Scientist: What surface does this nanobody cover on its target, a DUF721 domain-containing protein from Cytophagales?

Colleague: A mostly helical patch, where leucines, isoleucines and methionines lie beside polar and charged residues. The structures and outcomes all come from computation, with nothing measured.

Scientist: The target sequence is: MAGYNKKGSKRNAGISTLKDSIQEMFKEFKLDAKYKETELIKSWPELMGPMIAKRTTKVFIKDKKMFVKLNSAPLKRELSMSRSKILALFHQKFGEILIEDIVFL

The starting binder, numbered sequentially rather than by an antibody scheme, is: DVQLQASGGGSVQAGGSLRLSCVASQNISDFITWGWYRQVPGSQRERVALILGDFIDYAGSVEGRFTISRDNAKNSIYLQMNNLKPEDSAVYYCRAYYRRSYWGQGTQVTVSS

The predicted pose of the binder on its target:
Amino acid sequence: MAGYNKKGSKRNAGISTLKDSIQEMFKEFKLDAKYKETELIKSWPELMGPMIAKRTTKVFIKDKKMFVKLNSAPLKRELSMSRSKILALFHQKFGEILIEDIVFL
Amino acid sequence: DVQLQASGGGSVQAGGSLRLSCVASQNISDFITWGWYRQVPGSQRERVALILGDFIDYAGSVEGRFTISRDNAKNSIYLQMNNLKPEDSAVYYCRAYYRRSYWGQGTQVTVSS
Repeated sequence: MAGYNKKGSKRNAGISTLKDSIQEMFKEFKLDAKYKETELIKSWPELMGPMIAKRTTKVFIKDKKMFVKLNSAPLKRELSMSRSKILALFHQKFGEILIEDIVFL
Repeated sequence: DVQLQASGGGSVQAGGSLRLSCVASQNISDFITWGWYRQVPGSQRERVALILGDFIDYAGSVEGRFTISRDNAKNSIYLQMNNLKPEDSAVYYCRAYYRRSYWGQGTQVTVSS
């Protein structure tokens, strides 16, 4: 008989499972984006070392840009002249372009 | 009141190597920026290599040929210069930055064809 829909009905259990699967996909998507953002922020002190990290007060990601606040104007000037090299370090570490610019505050 | 002593310059043939040294009178871990600069007569000093903690940057003209390094135990910064070219001939200065710049006296590098 029409055991398709009734027995192990994928459409009814599938609608409930699809809703759960969509919510799980959103959760995985948010966790993956959060993970990548966390890894990017964590990479700043790893790539630049403890001396620069000690003088960094804030790092955040917005619109594929990394914003770095430094508590040393001379350090900010020196790093601004090496922006291209810093971007290359991030590209090399991640094997893809996750940020397109670095902005020093 | 930091004193920097640069040495290791000399004359070499093109393709040769030299290692410059810069000894600081104070612990170099206290400085934010270390670097090597060079100057030919009539020109401004140009940055050759920069070290900021673990971050390192080179001028494009020396990338792959020069290596900056430091040895905290010897209170020293080095510039290993390989595959030298006549256009690398200059007076080389080491620089340390902490609130202001401190400069070594310079050491002459001459590369003949």

In the binder's CDR1, I32 rests against target R55 and L75. Estimate whether I32L improves, impairs or maintains binding.

Colleague: It likely improves it, and becomes the current lead. L32 keeps target R55 and trades L75 for M51, while binder R47, L50 and F55 gain contacts. Leucine is just as hydrophobic but branches farther from the backbone, which may fit better here.

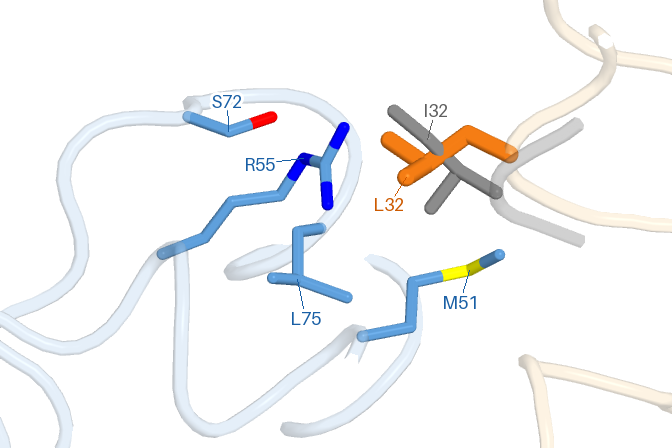
I32L near target M51, R55, S72 and L75, with the old side chain gray, the new one orange and the target blue. Dashes in these pictures mark polar contacts in a single prediction; the description keeps to bonds found in a majority of the models.

Scientist: Binder D30, also in CDR1, has no lasting contact with the target. Does binding get worse or better with D30R?

Colleague: Worse, by prediction, so D30 stays. The arginine finds no partner either, and the contacts don't explain the drop.

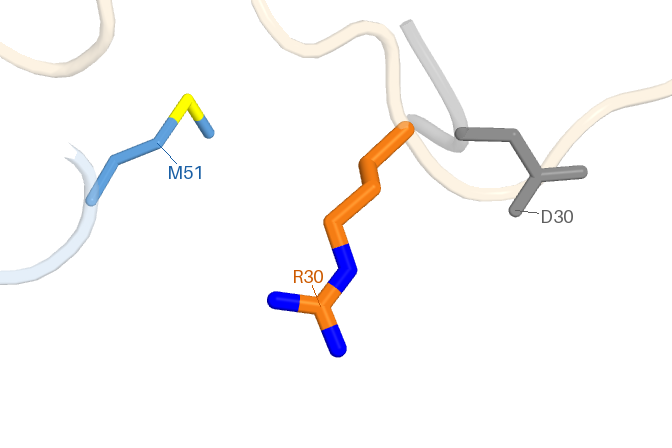
D30R near target M51.

Scientist: In CDR2, binder D54 only grazes target G49 and P50. How does D54G change affinity?

Colleague: It probably lowers it sharply, and the binder can't be placed reliably. Glycine may loosen the loop that carries the neighboring F55.

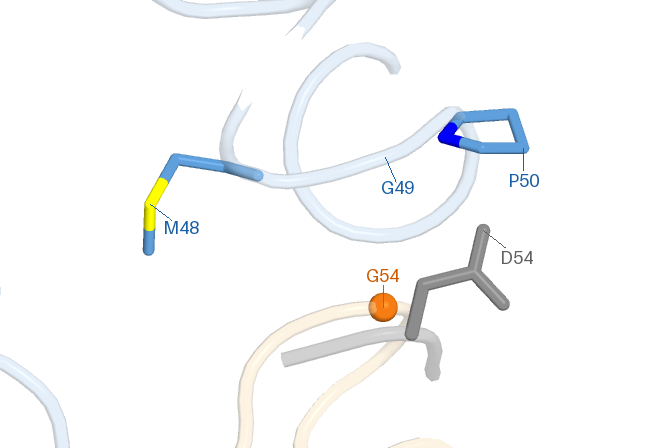
D54G with target M48, G49 and P50.

Scientist: Binder F55 nestles among target M48, I52, L79, S82, K85, I86 and L89. Does F55I make it bind better?

Colleague: No, predicted binding is far worse, with no dependable pose. The smaller side chain may be unable to anchor this largely hydrophobic pocket in the present design.

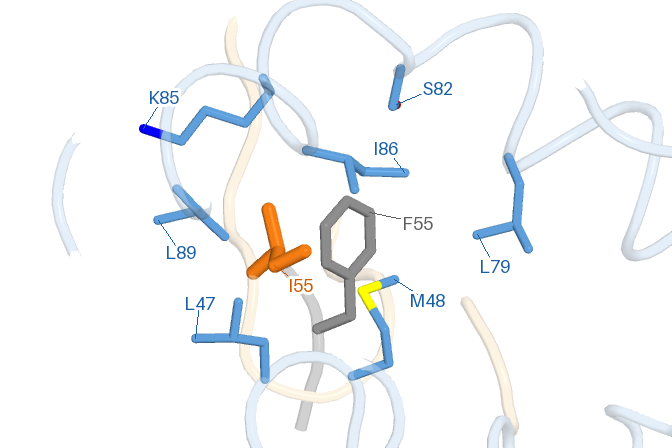
F55I with target L47, M48, L79, S82, K85, I86 and L89.

Scientist: Binder L32 lies against target M51 and R55. What is your estimate for L32W?

Colleague: It likely impairs binding, so leucine stays. W32 loses its hold on the target, while binder D30 and F31 meet target M51, and F31 also reaches target K54. The bulky ring may force the loop to shift.

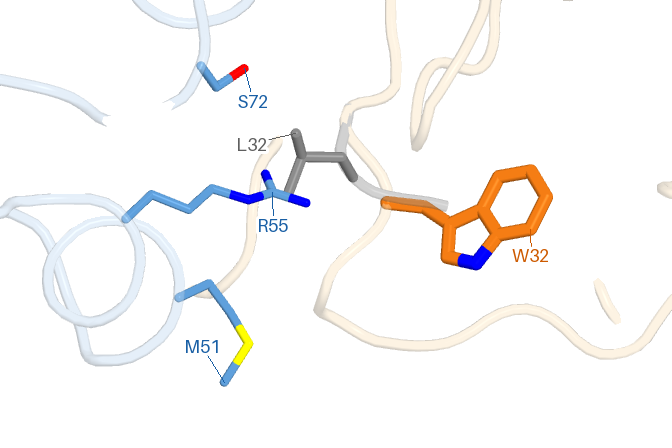
L32W with target M51, R55 and S72.

Scientist: In CDR3, binder Y97 touches target P74. Is binding worse or better with Y97N?

Colleague: Most likely neither, and the current lead stands. N97 just brushes target E78. Binder L32 gains target L75, and binder T33 meets E78 as L50 leaves it. The aromatic ring seems dispensable, perhaps because these shifts compensate.

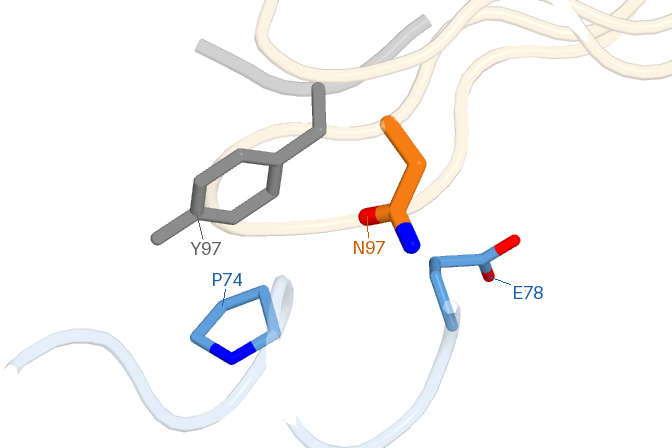
Y97N with target P74 and E78.

Scientist: Binder D54 skims target G49 and P50, and its CDR2 neighbor I56 skims target K85. How does D54G+I56T affect affinity?

Colleague: It probably lowers it greatly, leaving the pose uncertain. D54G does that alone, so we learn only that threonine doesn't rescue it.

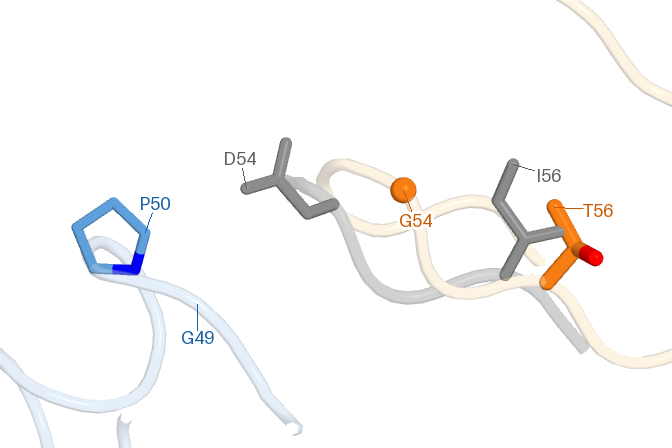
D54G+I56T with target G49 and P50.

Scientist: Binder G53, in the same loop, makes slight contact with target M51. Does G53K help?

Colleague: No, computed binding falls steeply, and no convincing complex forms. Lysine may lack room, or the turn may need a backbone shape that glycine adopts more easily.

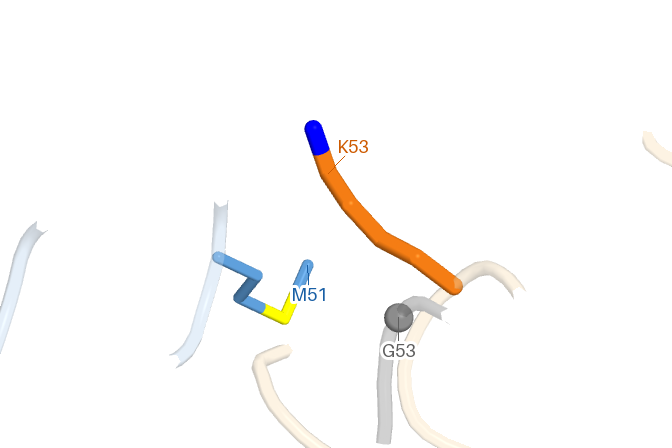
G53K near target M51, with the variant overlaid on the earlier design's pose.

Scientist: Binder F55 fills the pocket around target M48, I86 and L89, while D57 in CDR2 hydrogen-bonds to target S82 and touches K85. Estimate the effect of F55T+D57H.

Colleague: It likely impairs binding severely, with no trustworthy placement. Threonine is small and polar for that pocket, and histidine removes a negative charge beside K85. Either could be responsible.

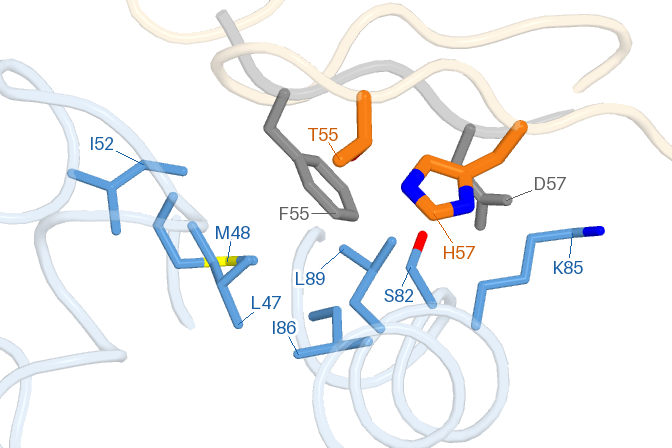
F55T+D57H with target L47, M48, I52, S82, K85, I86 and L89.

Scientist: With binder F55 still in that pocket and Y97 against target P74, is F55I+Y97L worse or better?

Colleague: Better, most likely, and both changes enter the current lead. I55 contacts target L47, M48 and L89, and L97 touches target P74 and L75. Binder D54 gains a backbone-to-backbone hydrogen bond with target M48. Binder L32 gains target L75 and T33 gains E78, while binder L50 and L52 give up contacts.

F55I alone fares very badly, so its effect depends on position 97. Perhaps leucine lets the binder settle in a way that suits the shorter isoleucine. No trial shows what Y97L does alone.

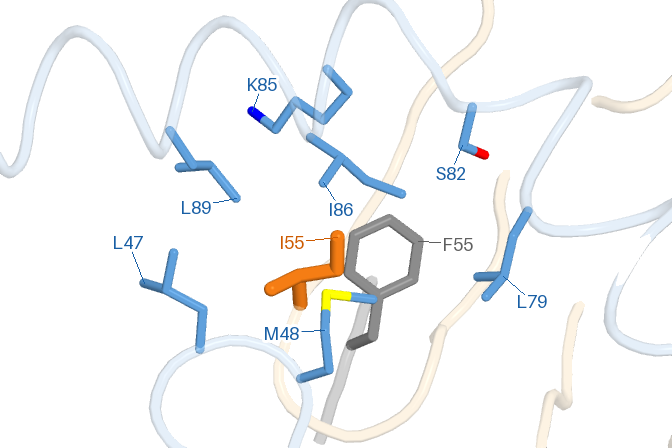
The F55I part of the pair, with target L47, M48, L79, S82, K85, I86 and L89.

Scientist: Binder L52, in CDR2, leans on target L79. What does L52R do to affinity?

Colleague: It probably lowers it drastically, and the binder has no well-defined position. A long, charged side chain is presumably hard to bury against that leucine.

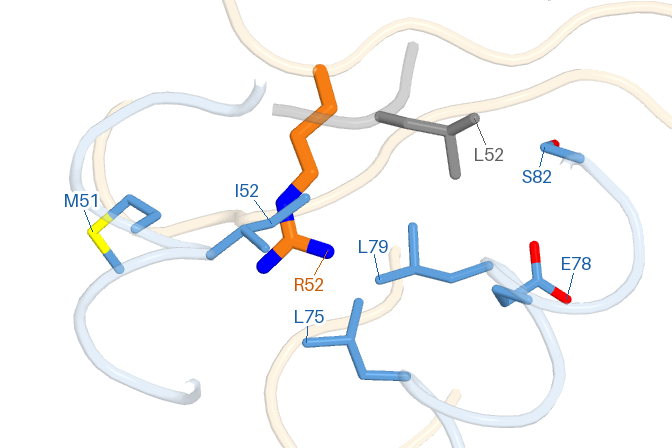
L52R overlaid on the earlier design's pose, with target M51, I52, L75, E78, L79 and S82.

Scientist: Binder D30 now grazes target M51. Does D30R make this version bind better?

Colleague: Yes, predicted binding goes up, and R30 joins the current lead. It too only grazes M51. Binder R47, in the framework, loses its salt bridge to target E78, and its backbone hydrogen-bond partner switches from E78 to target M81. That doesn't clearly explain the gain, but the same change ranks worse earlier, so its surroundings seem to matter.

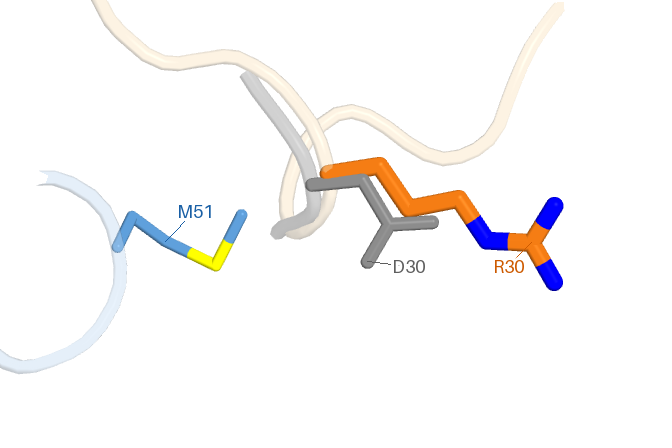
D30R beside target M51.

Scientist: Binder L52 contacts target L79, and D57 hydrogen-bonds to target S82 beside K85. Estimate how L52N+D57W affects binding.

Colleague: It likely impairs it greatly, without a reliable pose. Asparagine puts a polar group on a hydrophobic surface, and tryptophan replaces a small hydrogen-bond acceptor with bulk. Their effects can't be separated.

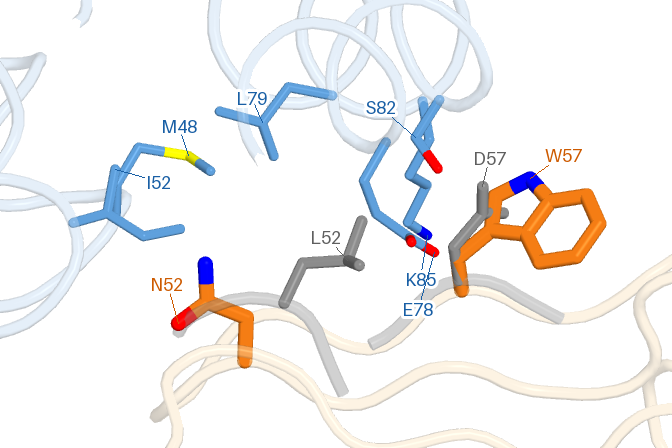
L52N+D57W overlaid on the earlier design's pose, with target M48, I52, E78, L79, S82 and K85.

Scientist: Neither binder W34 in CDR1 nor Y98 in CDR3 keeps in contact with the target. Does binding get worse or better with W34A+Y98R?

Colleague: Better, by prediction, and both carry forward into the current lead. Neither new residue engages the target, so the contacts offer no explanation. An indirect effect on loop shape is possible, but neither change can take the credit alone.

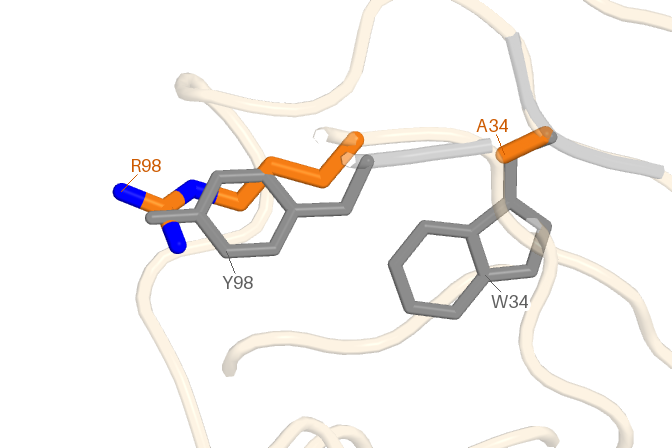
W34A+Y98R, with no target residue near enough to draw.

Scientist: Binder R95, in CDR3, forms a salt bridge with target E78. How does R95Y change affinity?

Colleague: It probably lowers it a great deal. The binder adopts a different pose, with Y95 making no lasting target contact. Neutral tyrosine can't replace the charge pairing, which may help orient the binder.

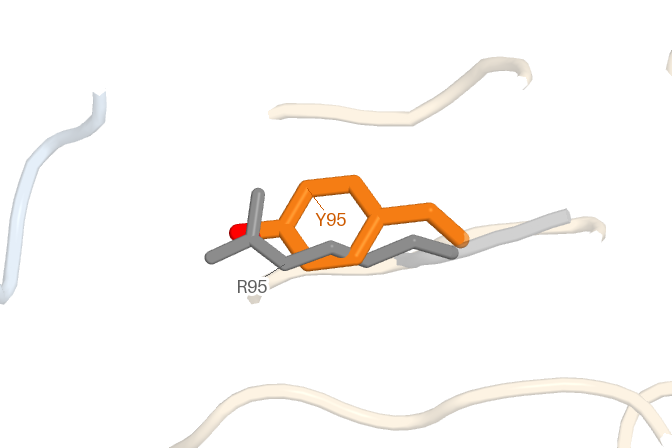
R95Y with the old binder overlaid on the new pose and no target residue near enough to draw.

Scientist: Binder D54 touches target M48 and G49 and bonds to M48 through its backbone, while I55 contacts target L47, M48, I86 and L89. Does D54G+I55F bind better?

Colleague: No, it is expected to bind worse, so both residues stay. G54 makes backbone hydrogen bonds to target L47 and M48, and F55 contacts M48, I86 and L89. Binder D57 gains a salt bridge with target K85, R47 switches from target M81 back to E78, and L52 leaves E78. Extra polar bonds don't ensure a better design. Glycine's flexibility may again be a cost, though this trial doesn't isolate it.

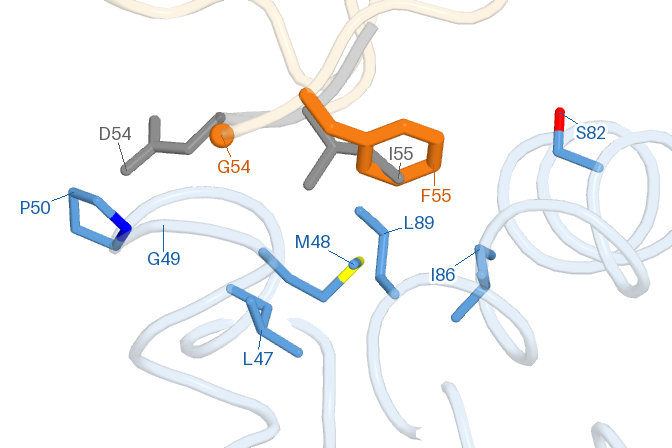
D54G+I55F with target L47, M48, G49, P50, S82, I86 and L89.

Scientist: Binder R95 still pairs with target E78. What is your estimate for R95K?

Colleague: It likely maintains binding, and the current lead keeps arginine. K95 preserves the salt bridge, though binder L52 loses contact with E78. Taken with the tyrosine result, this suggests that positive charge is what counts.

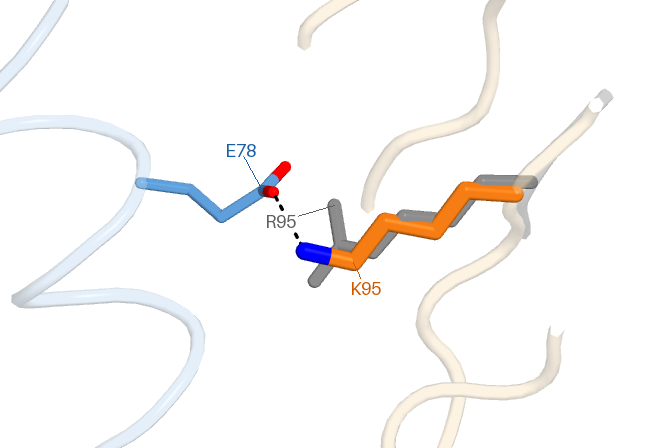
R95K with target E78.

Scientist: Which design is best overall?

Colleague: The one with D30R+I32L+W34A+F55I+Y97L+Y98R. It has a confidently modelled interface and is predicted to bind far better than the start.

Its sequence is: DVQLQASGGGSVQAGGSLRLSCVASQNISRFLTAGWYRQVPGSQRERVALILGDIIDYAGSVEGRFTISRDNAKNSIYLQMNNLKPEDSAVYYCRALRRRSYWGQGTQVTVSS

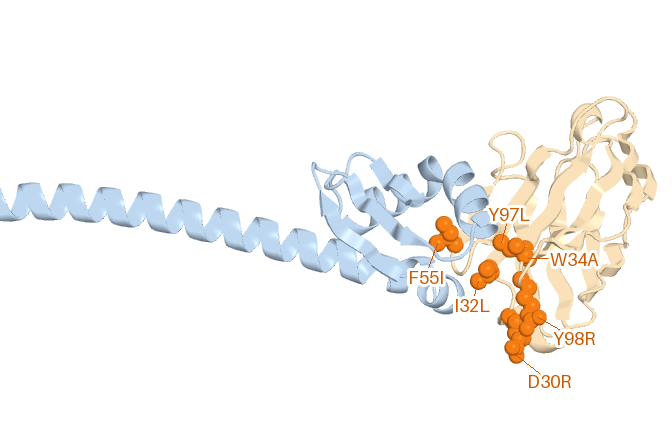
The final complex, with the target pale blue, the binder pale orange and side chains that differ from the start as orange spheres.

Scientist: So what does this target want from a binder?

Colleague: The predictions favor hydrophobic side chains of moderate size. Binder L32 covers target M51, R55 and L75, L52 meets L79, and L97 meets P74 and L75. Binder position 55 fills the pocket around target M48, I86 and L89, with phenylalanine, or with isoleucine when L97 is present.

Around these, they favor arginine or lysine at binder 95 for target E78. The best design also has hydrogen bonds from binder T33 to target E78, from R47 to M81 and S82, from D57 to S82, and from the D54 backbone to M48. R30 and the A34 and R98 pair help in this setting for unclear reasons.

They argue against tryptophan at binder 32, arginine at 52, lysine in place of G53, glycine at 54 and losing the charge at 95. Polar residues at 52 or 55 combined with replacing D57 also fare badly, so CDR2 looks the least forgiving part of the binder.